# Minibinder variants against a nitrogen fixation protein

The target was a nitrogen fixation protein from Rhodoblastus.

Target sequence: MPYDDDLLCPGAPPWTEGAVVFGVVSRVAGRLQVDWLETKTPATPDILALTGDTPPASVLRTAAKCPESCCAHFDGDECQLIGRLVAALAPVASARLPCPIRGECRWFWQEGLAACGRCSQLATQDDHADIALREAARPR

Starting binder sequence: NREEREFLRFLDENADDLEYIKIFLRLARRLKIAPGENSRLARAFRRHRRLLIELVEEDDAAAQ

Computed backbone of the complex, before any changes:
Amino acid sequence: MPYDDDLLCPGAPPWTEGAVVFGVVSRVAGRLQVDWLETKTPATPDILALTGDTPPASVLRTAAKCPESCCAHFDGDECQLIGRLVAALAPVASARLPCPIRGECRWFWQEGLAACGRCSQLATQDDHADIALREAARPR
Amino acid sequence: NREEREFLRFLDENADDLEYIKIFLRLARRLKIAPGENSRLARAFRRHRRLLIELVEEDDAAAQ
């Protein structure tokens, strides 16, 4: 089925083949948050260039096809990264906001809205989730 | 003039976030960002729209 084999990893870096932008990291009154797009948009070089000298990964949330068994976090059946994040982080209310990739998201498919309550926290550079997201994106 | 003084005050009050404000403007012009908690920034864009666009366009020209 296309949904199971074509699920997206919302932790994929912007330079991944076929990556799409689904959110923008923003600062409001000194607090970081993620604003979702209405529809996903291909992470083309011209869109990534809009961030100038700021790394795209620090201001854009991107997703790409889950590599499944080629990913160090995937154990043959499920993604262990999102499982660890759900266990380690408390959920936030932003989980209920519309996400343009929810219907094709590996993390939502596996953990439901519990994943979404943690995913929105991954956009901050200095918190635990940002470190875990960087580790998830490293090839192993 | 008064408009320019208010704009300079806005820049000073948001100096720590200025690069993000410019990036967000560029992104908002290309992407359909769903309405959210950025209503304060949206009001600032409406109030200072022309001067913010000029600022971003000056930066883009300088980068060439």

All structures and binding effects here were computed rather than measured, so experiments might show otherwise.

## Round 1: leucine 27 to phenylalanine and leucine 31 to phenylalanine

These two replacements in the binder left predicted binding about the same. Phe27, in the second helix, kept the leucine's contacts with target Val24, Leu50 and Leu60, while Phe31, in the following loop, stayed against target Leu37 and Thr41. Both rings also reached target Ile47. This hydrophobic surface seemed to accommodate the extra bulk without rewarding it, and the starting design remained the current lead.

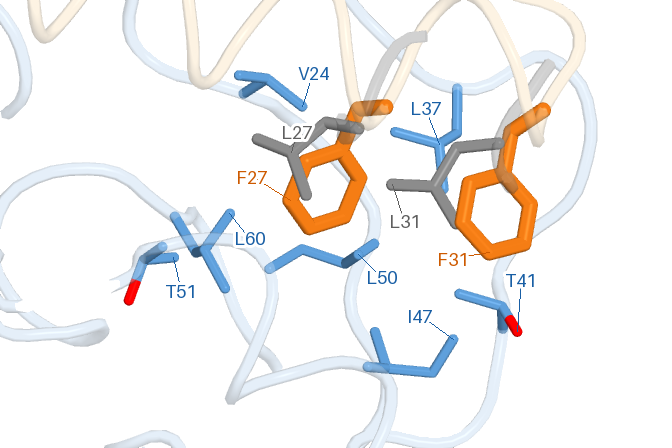
Leucines 27 and 31 to phenylalanine, with old side chains in gray, new ones in orange, and target residues including Val24, Leu37, Ile47 and Leu50 in blue. Throughout, dashed lines are the polar contacts of just the one model drawn; the text goes by what most predictions agree on, which may be fewer bonds.

## Round 2: isoleucine 23 to threonine and lysine 32 to tyrosine

The variant scored below the current lead and could not be placed reliably on the target. Binder Ile23 had rested against target Thr51 and Thr54, and binder Lys32 had shared a backbone hydrogen bond with target Glu38. The smaller, more polar threonine may have weakened the helix's packing, although its effect could not be separated from the tyrosine's.

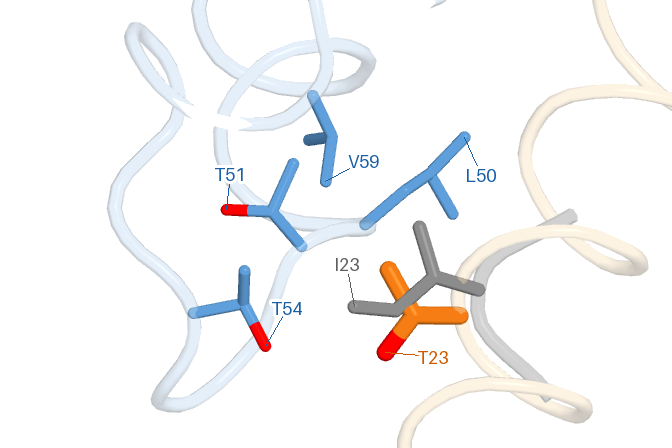
Isoleucine 23 to threonine, beside target Leu50, Thr51, Thr54 and Val59.

## Round 3: phenylalanine 24 to tryptophan and glutamate 37 to alanine

Computed binding went up, and both replacements entered the current lead. Binder Phe24 had lain against target Val24. Tryptophan kept that contact, reached target Ser26 and formed a hydrogen bond with target Asp35, as an indole NH can and a phenyl ring cannot.

In the binder's loop, Glu37 had only grazed target Gln33, whereas Ala37 settled against target Asp35. Removing a negative charge near that aspartate may also have helped, so neither replacement could take sole credit. The gain came despite the loss of a salt bridge between binder Asp17 and target Arg27.

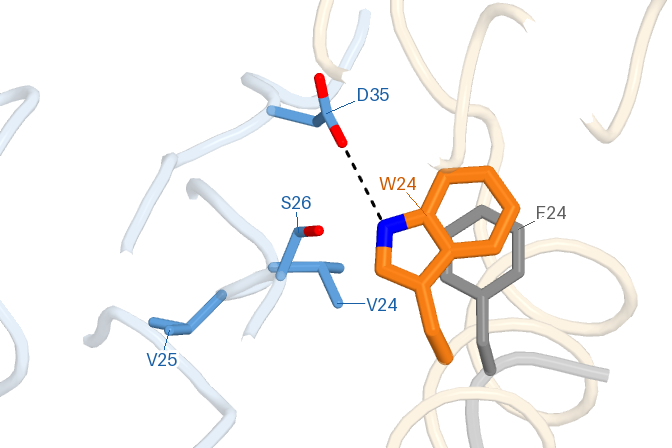
Phenylalanine 24 to tryptophan, with target Val24, Val25, Ser26 and Asp35.

## Round 4: arginine 26 to valine and leucine 31 to phenylalanine

The predicted effect was strongly negative. Binder Val26 met target Leu50 more fully than the arginine had, and binder Phe31 kept the leucine's partners. However, the salt bridge from binder Arg30 to target Asp46 disappeared, as did the contact between binder Ile33 and target Val24. Phe31 had been tolerated in round 1, which cast some suspicion on valine, a poor helix former, but the surrounding sequence also differed.

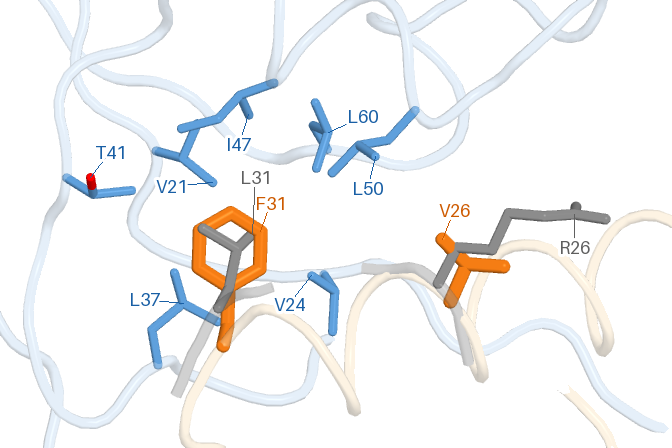
Arginine 26 to valine and leucine 31 to phenylalanine, near target Leu37, Thr41, Ile47 and Leu50.

## Round 5: leucine 41 to methionine

This single replacement scored above the current lead and was carried forward. In the binder's third helix, Met41 touched target Ser26 and Val28, just as leucine had. Its longer, flexible side chain may have let the binder settle better against this stretch of the target. Consistent with that, binder Arg40 gained contact with target Arg31, and binder Asn14 took over from Asp17 in hydrogen bonding to the backbone of target Ala29.

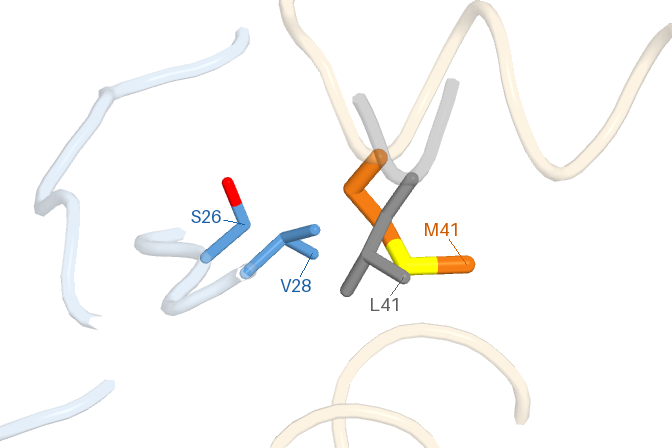
Leucine 41 to methionine, beside target Ser26 and Val28.

## Round 6: leucine 8 to glutamine and aspartate 59 to alanine

The predicted effect was positive, and this variant became the current lead. Neither position, in the binder's first and third helices respectively, made lasting contact with the target before or after. Elsewhere, binder Asn14 met target Val28 and binder Arg40 met target Ala29, while binder Asp17 left target Arg27. The benefit was presumably indirect, and the contacts did not explain it.

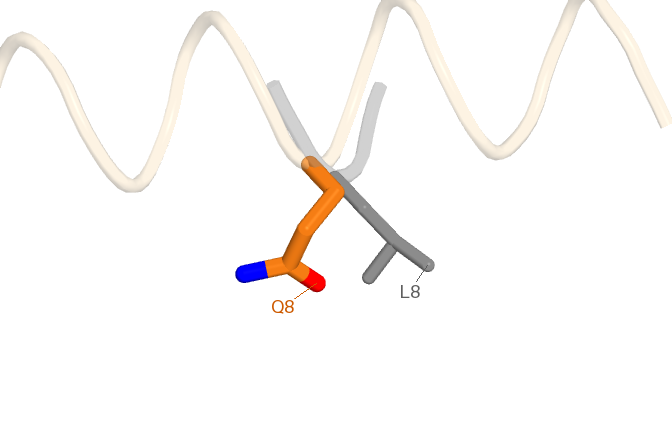
Leucine 8 to glutamine, with no target residue near enough to be drawn.

## Round 7: lysine 32 to tyrosine and arginine 40 to isoleucine

Computed binding went down sharply. Binder Tyr32 preserved the backbone hydrogen bond with target Glu38. Binder Arg40 had stretched along target Val28, Ala29 and Arg31 and made a backbone hydrogen bond to target Gln33, but isoleucine retained only the Val28 contact. Relieving the like-charge encounter with target Arg31 apparently did not offset the pair's costs.

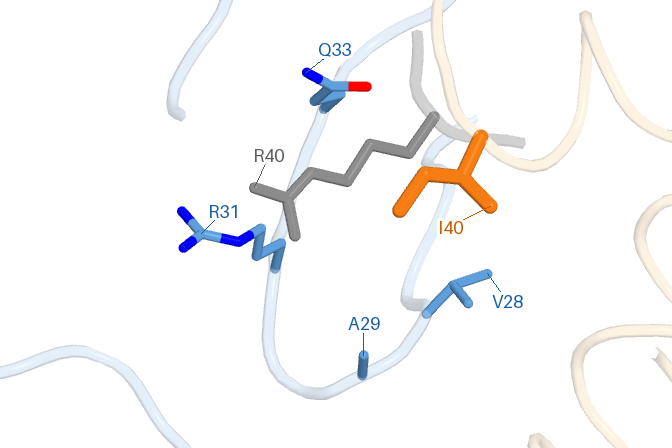
Arginine 40 to isoleucine, with target Val28, Ala29, Arg31 and Gln33.

## Round 8: tryptophan 24 to tyrosine and lysine 32 to leucine

Together these replacements scored far below the current lead. Binder Tyr24 kept the tryptophan's partners, including the hydrogen bond to target Asp35. Binder Leu32 lost the backbone bond with target Glu38 and lay against target Val24 and Leu37 instead, and the binder shifted on the target. Leucine may have drawn the loop out of position toward that hydrophobic surface.

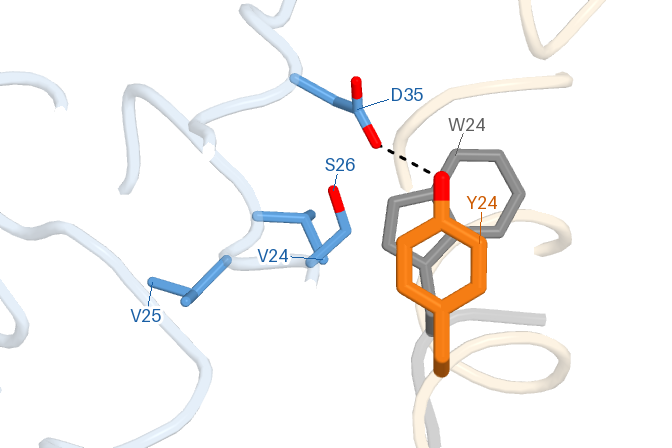
Tryptophan 24 to tyrosine, near target Val24, Val25, Ser26 and Asp35.

## Round 9: tryptophan 24 to tyrosine and arginine 40 to isoleucine

This pairing had a negative predicted effect. Binder Tyr24 still hydrogen bonded to target Asp35 and also touched target Val25. Binder Ile40 this time held on to target Val28, Arg31 and Gln33, losing only Ala29, which also lost its hydrogen bond from binder Asn14. A looser hold on that target loop may have contributed, but either replacement could have been responsible.

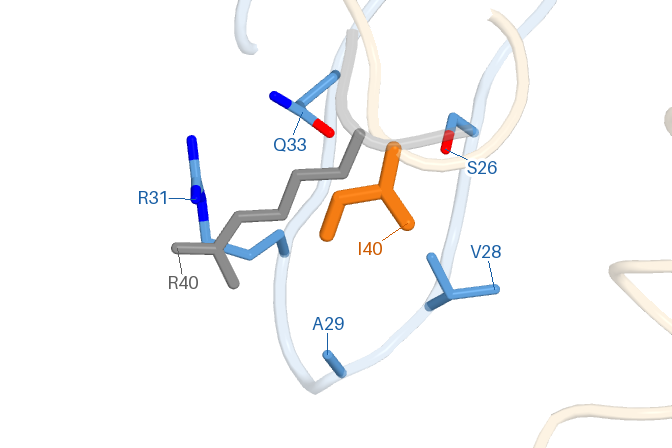
Arginine 40 to isoleucine, among target Ser26, Val28, Ala29, Arg31 and Gln33.

## Round 10: isoleucine 33 to tryptophan and glycine 36 to phenylalanine

With both loop residues enlarged, computed binding went down steeply. Binder Trp33 stayed on target Val24 but exchanged target Asp35 for Leu37. Binder Phe36 found no stable partner, where glycine had brushed target Leu97, and binder Pro35 left target Glu38. Added bulk, or the loss of glycine's backbone freedom, may have distorted the loop.

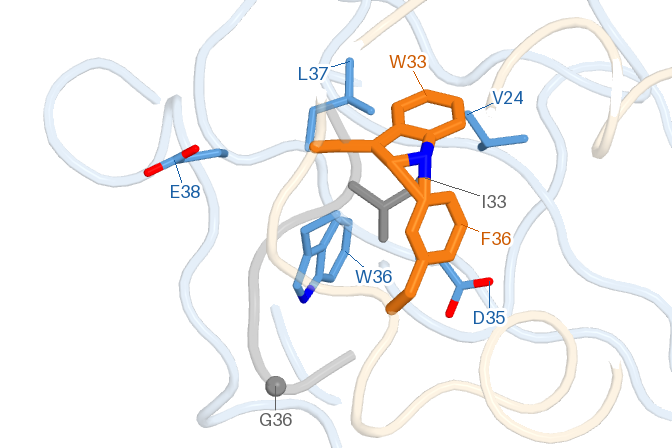
Isoleucine 33 to tryptophan and glycine 36 to phenylalanine, with target Val24, Asp35, Trp36, Leu37 and Glu38.

## Round 11: tyrosine 20 to lysine

The variant scored about level with the current lead and was not adopted. Binder Tyr20 had touched target Arg27 and Val59, while lysine touched target Thr54 and Val59. Lysine's long aliphatic stem probably stood in for the ring against the valine.

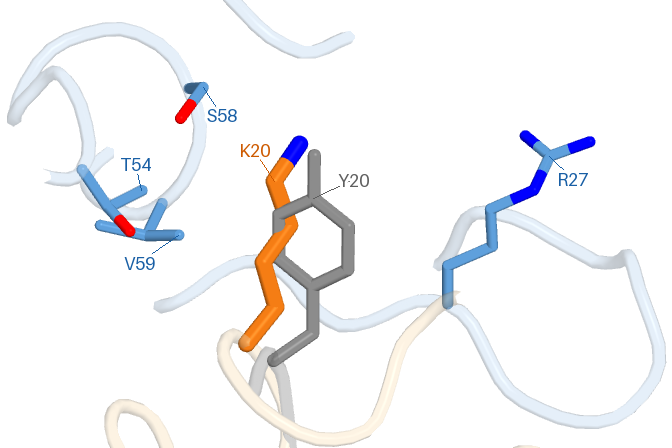
Tyrosine 20 to lysine, beside target Arg27, Thr54, Ser58 and Val59.

## Round 12: arginine 30 to asparagine and leucine 31 to glutamate

The predicted effect was large and negative, and the binder's placement became uncertain. Binder Arg30 had formed a salt bridge with target Asp46 while lying along target Ile47 and Leu50, and binder Leu31 had nestled among target Leu37, Thr41 and Ile47. Removing the positive charge and bringing a carboxylate to a largely hydrophobic patch were both plausible causes.

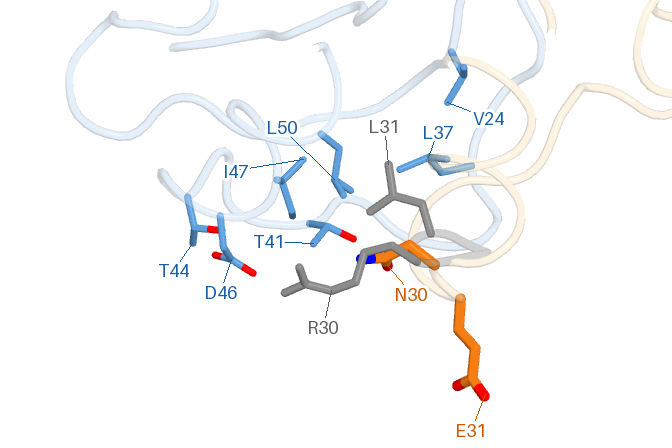
Arginine 30 to asparagine and leucine 31 to glutamate, overlaid on the earlier design's pose, with target Leu37, Thr41, Asp46 and Ile47.

## Round 13: tyrosine 20 to glutamate and tryptophan 24 to arginine

These charged replacements scored well below the current lead. Binder Glu20 hydrogen bonded to the backbone of target Arg27 but left target Val59. Binder Arg24 bonded to the backbone of target Val25, abandoning target Val24 and Asp35 and approaching the positive charge of target Arg27. Lost packing and charge repulsion probably outweighed the new hydrogen bonds.

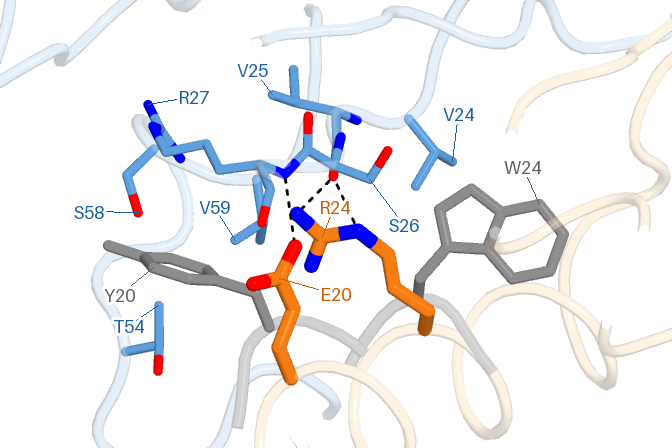
Tyrosine 20 to glutamate and tryptophan 24 to arginine, near target Val24, Val25, Arg27 and Val59.

## Round 14: tryptophan 24 to tyrosine and arginine 30 to valine

Computed binding went down by a wide margin. Binder Tyr24 made the same contacts as in round 9. Binder Val30 still touched target Leu50 but, being short and uncharged, lost both target Ile47 and the salt bridge with target Asp46. As in round 12, the result suggested that arginine's reach and charge mattered here.

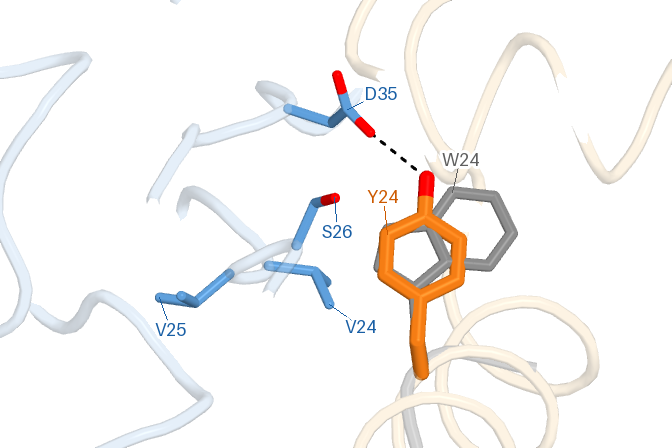
Tryptophan 24 to tyrosine, with target Val24, Val25, Ser26 and Asp35.

## Round 15: asparagine 38 to tyrosine and arginine 40 to tryptophan

The two aromatic replacements scored below the current lead. Binder Tyr38 leaned on target Leu97, which asparagine had only skimmed. Binder Trp40 kept target Val28, Ala29 and Gln33 but lost Arg31, while binder Asp17 displaced Asn14 at target Val28 and Ala29. These exchanges offered no clear reason for the decline.

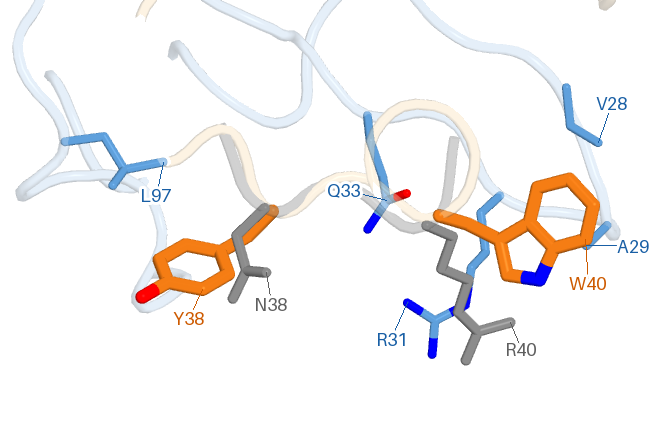
Asparagine 38 to tyrosine and arginine 40 to tryptophan, beside target Val28, Ala29, Arg31, Gln33 and Leu97.

## Round 16: serine 39 to leucine

On its own, this replacement had a strongly negative predicted effect. Binder Ser39 had sat against target Gln33 and hydrogen bonded to target Asp35, whereas leucine made no persistent contact. The disturbance spread, with binder Trp24 leaving target Val24 and binder Leu31 leaving target Ile47. A small hydroxyl side chain appeared to anchor the loop at the aspartate in a way that a bulky nonpolar one could not.

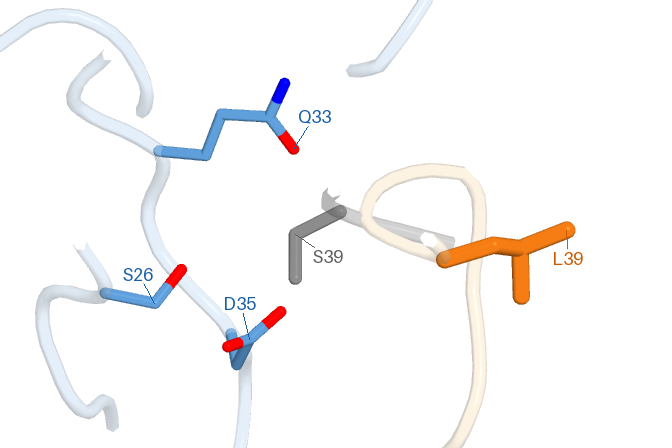
Serine 39 to leucine, near target Ser26, Gln33 and Asp35.

## Round 17: isoleucine 23 to arginine and alanine 34 to isoleucine

The variant scored far below the current lead. Binder Arg23 kept the isoleucine's partners and added a hydrogen bond to target Thr54. Binder Ile34 retained the backbone bond with target Trp36 and spread over target Trp36, Leu37, Glu38 and Pro98. Yet binder Tyr20 lost target Arg27 and Val59, and binder Arg40 lost target Ala29, so the larger side chains may have gained local contact at the expense of the overall fit.

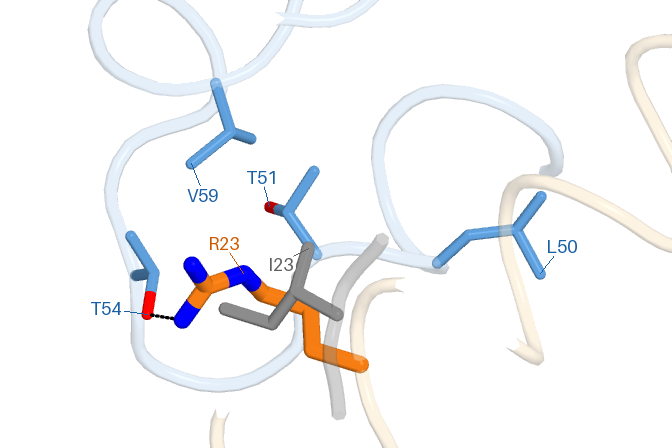
Isoleucine 23 to arginine, with target Leu50, Thr51, Thr54 and Val59.

## Round 18: tryptophan 24 to tyrosine

With tyrosine as the only replacement, computed binding went down. Binder Tyr24 kept target Val24, Ser26 and the hydrogen bond to Asp35, and added target Val25, although binder Ile33 lost touch with target Asp35. The hydrogen bond alone therefore seemed not to explain tryptophan's advantage, which may have lain in the larger ring's fit. Tyrosine could also have accounted for the decline in round 9, leaving the cost of binder Ile40 uncertain.

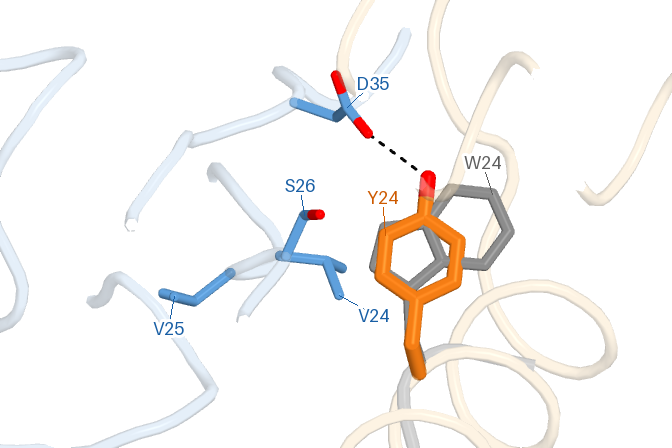
Tryptophan 24 to tyrosine, beside target Val24, Val25, Ser26 and Asp35.

## The final design and what the predictions favored

The best design was the lead from round 6, which scored far above the start and had a confidently predicted interface. It carried leucine 8 to glutamine, phenylalanine 24 to tryptophan, glutamate 37 to alanine, leucine 41 to methionine and aspartate 59 to alanine.

Final binder sequence: NREEREFQRFLDENADDLEYIKIWLRLARRLKIAPGANSRMARAFRRHRRLLIELVEEADAAAQ

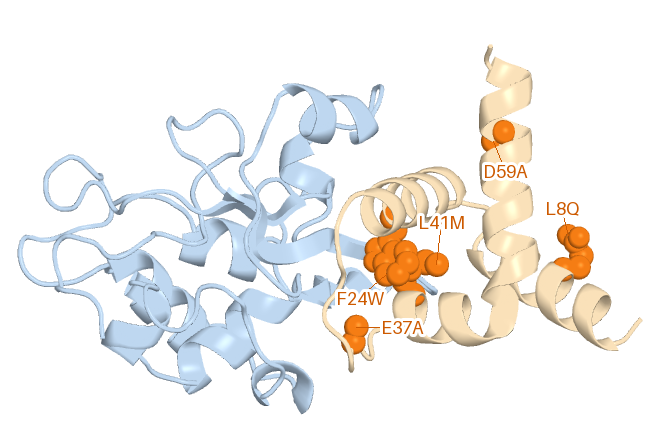
The final complex, with the target in pale blue, the binder in pale orange, and side chains that differ from the start as orange spheres.

Single replacements gave the clearest guidance. The predictions favored tryptophan at binder position 24, covering target Val24 and Ser26 while bonding to Asp35, and a small polar serine at 39 engaging the same aspartate. They preferred methionine to leucine at 41, against target Ser26 and Val28, and accepted either tyrosine or lysine at 20.

Paired replacements supported the rest less firmly. The predictions favored hydrophobic side chains at binder positions 23, 27, 31 and 33, covering the surface around target Val24, Leu37, Ile47, Leu50 and Val59, with arginine at 30 reaching target Asp46. They also favored keeping binder Lys32 and Ala34, whose backbones paired with target Glu38 and Trp36, and, more tentatively, binder Arg40 along the target's Ala29 loop. They weighed against new charges at binder positions 23, 24 and 31, shorter side chains at 30, and added bulk at 33, 34, 36 and 39, even where a replacement made new contacts.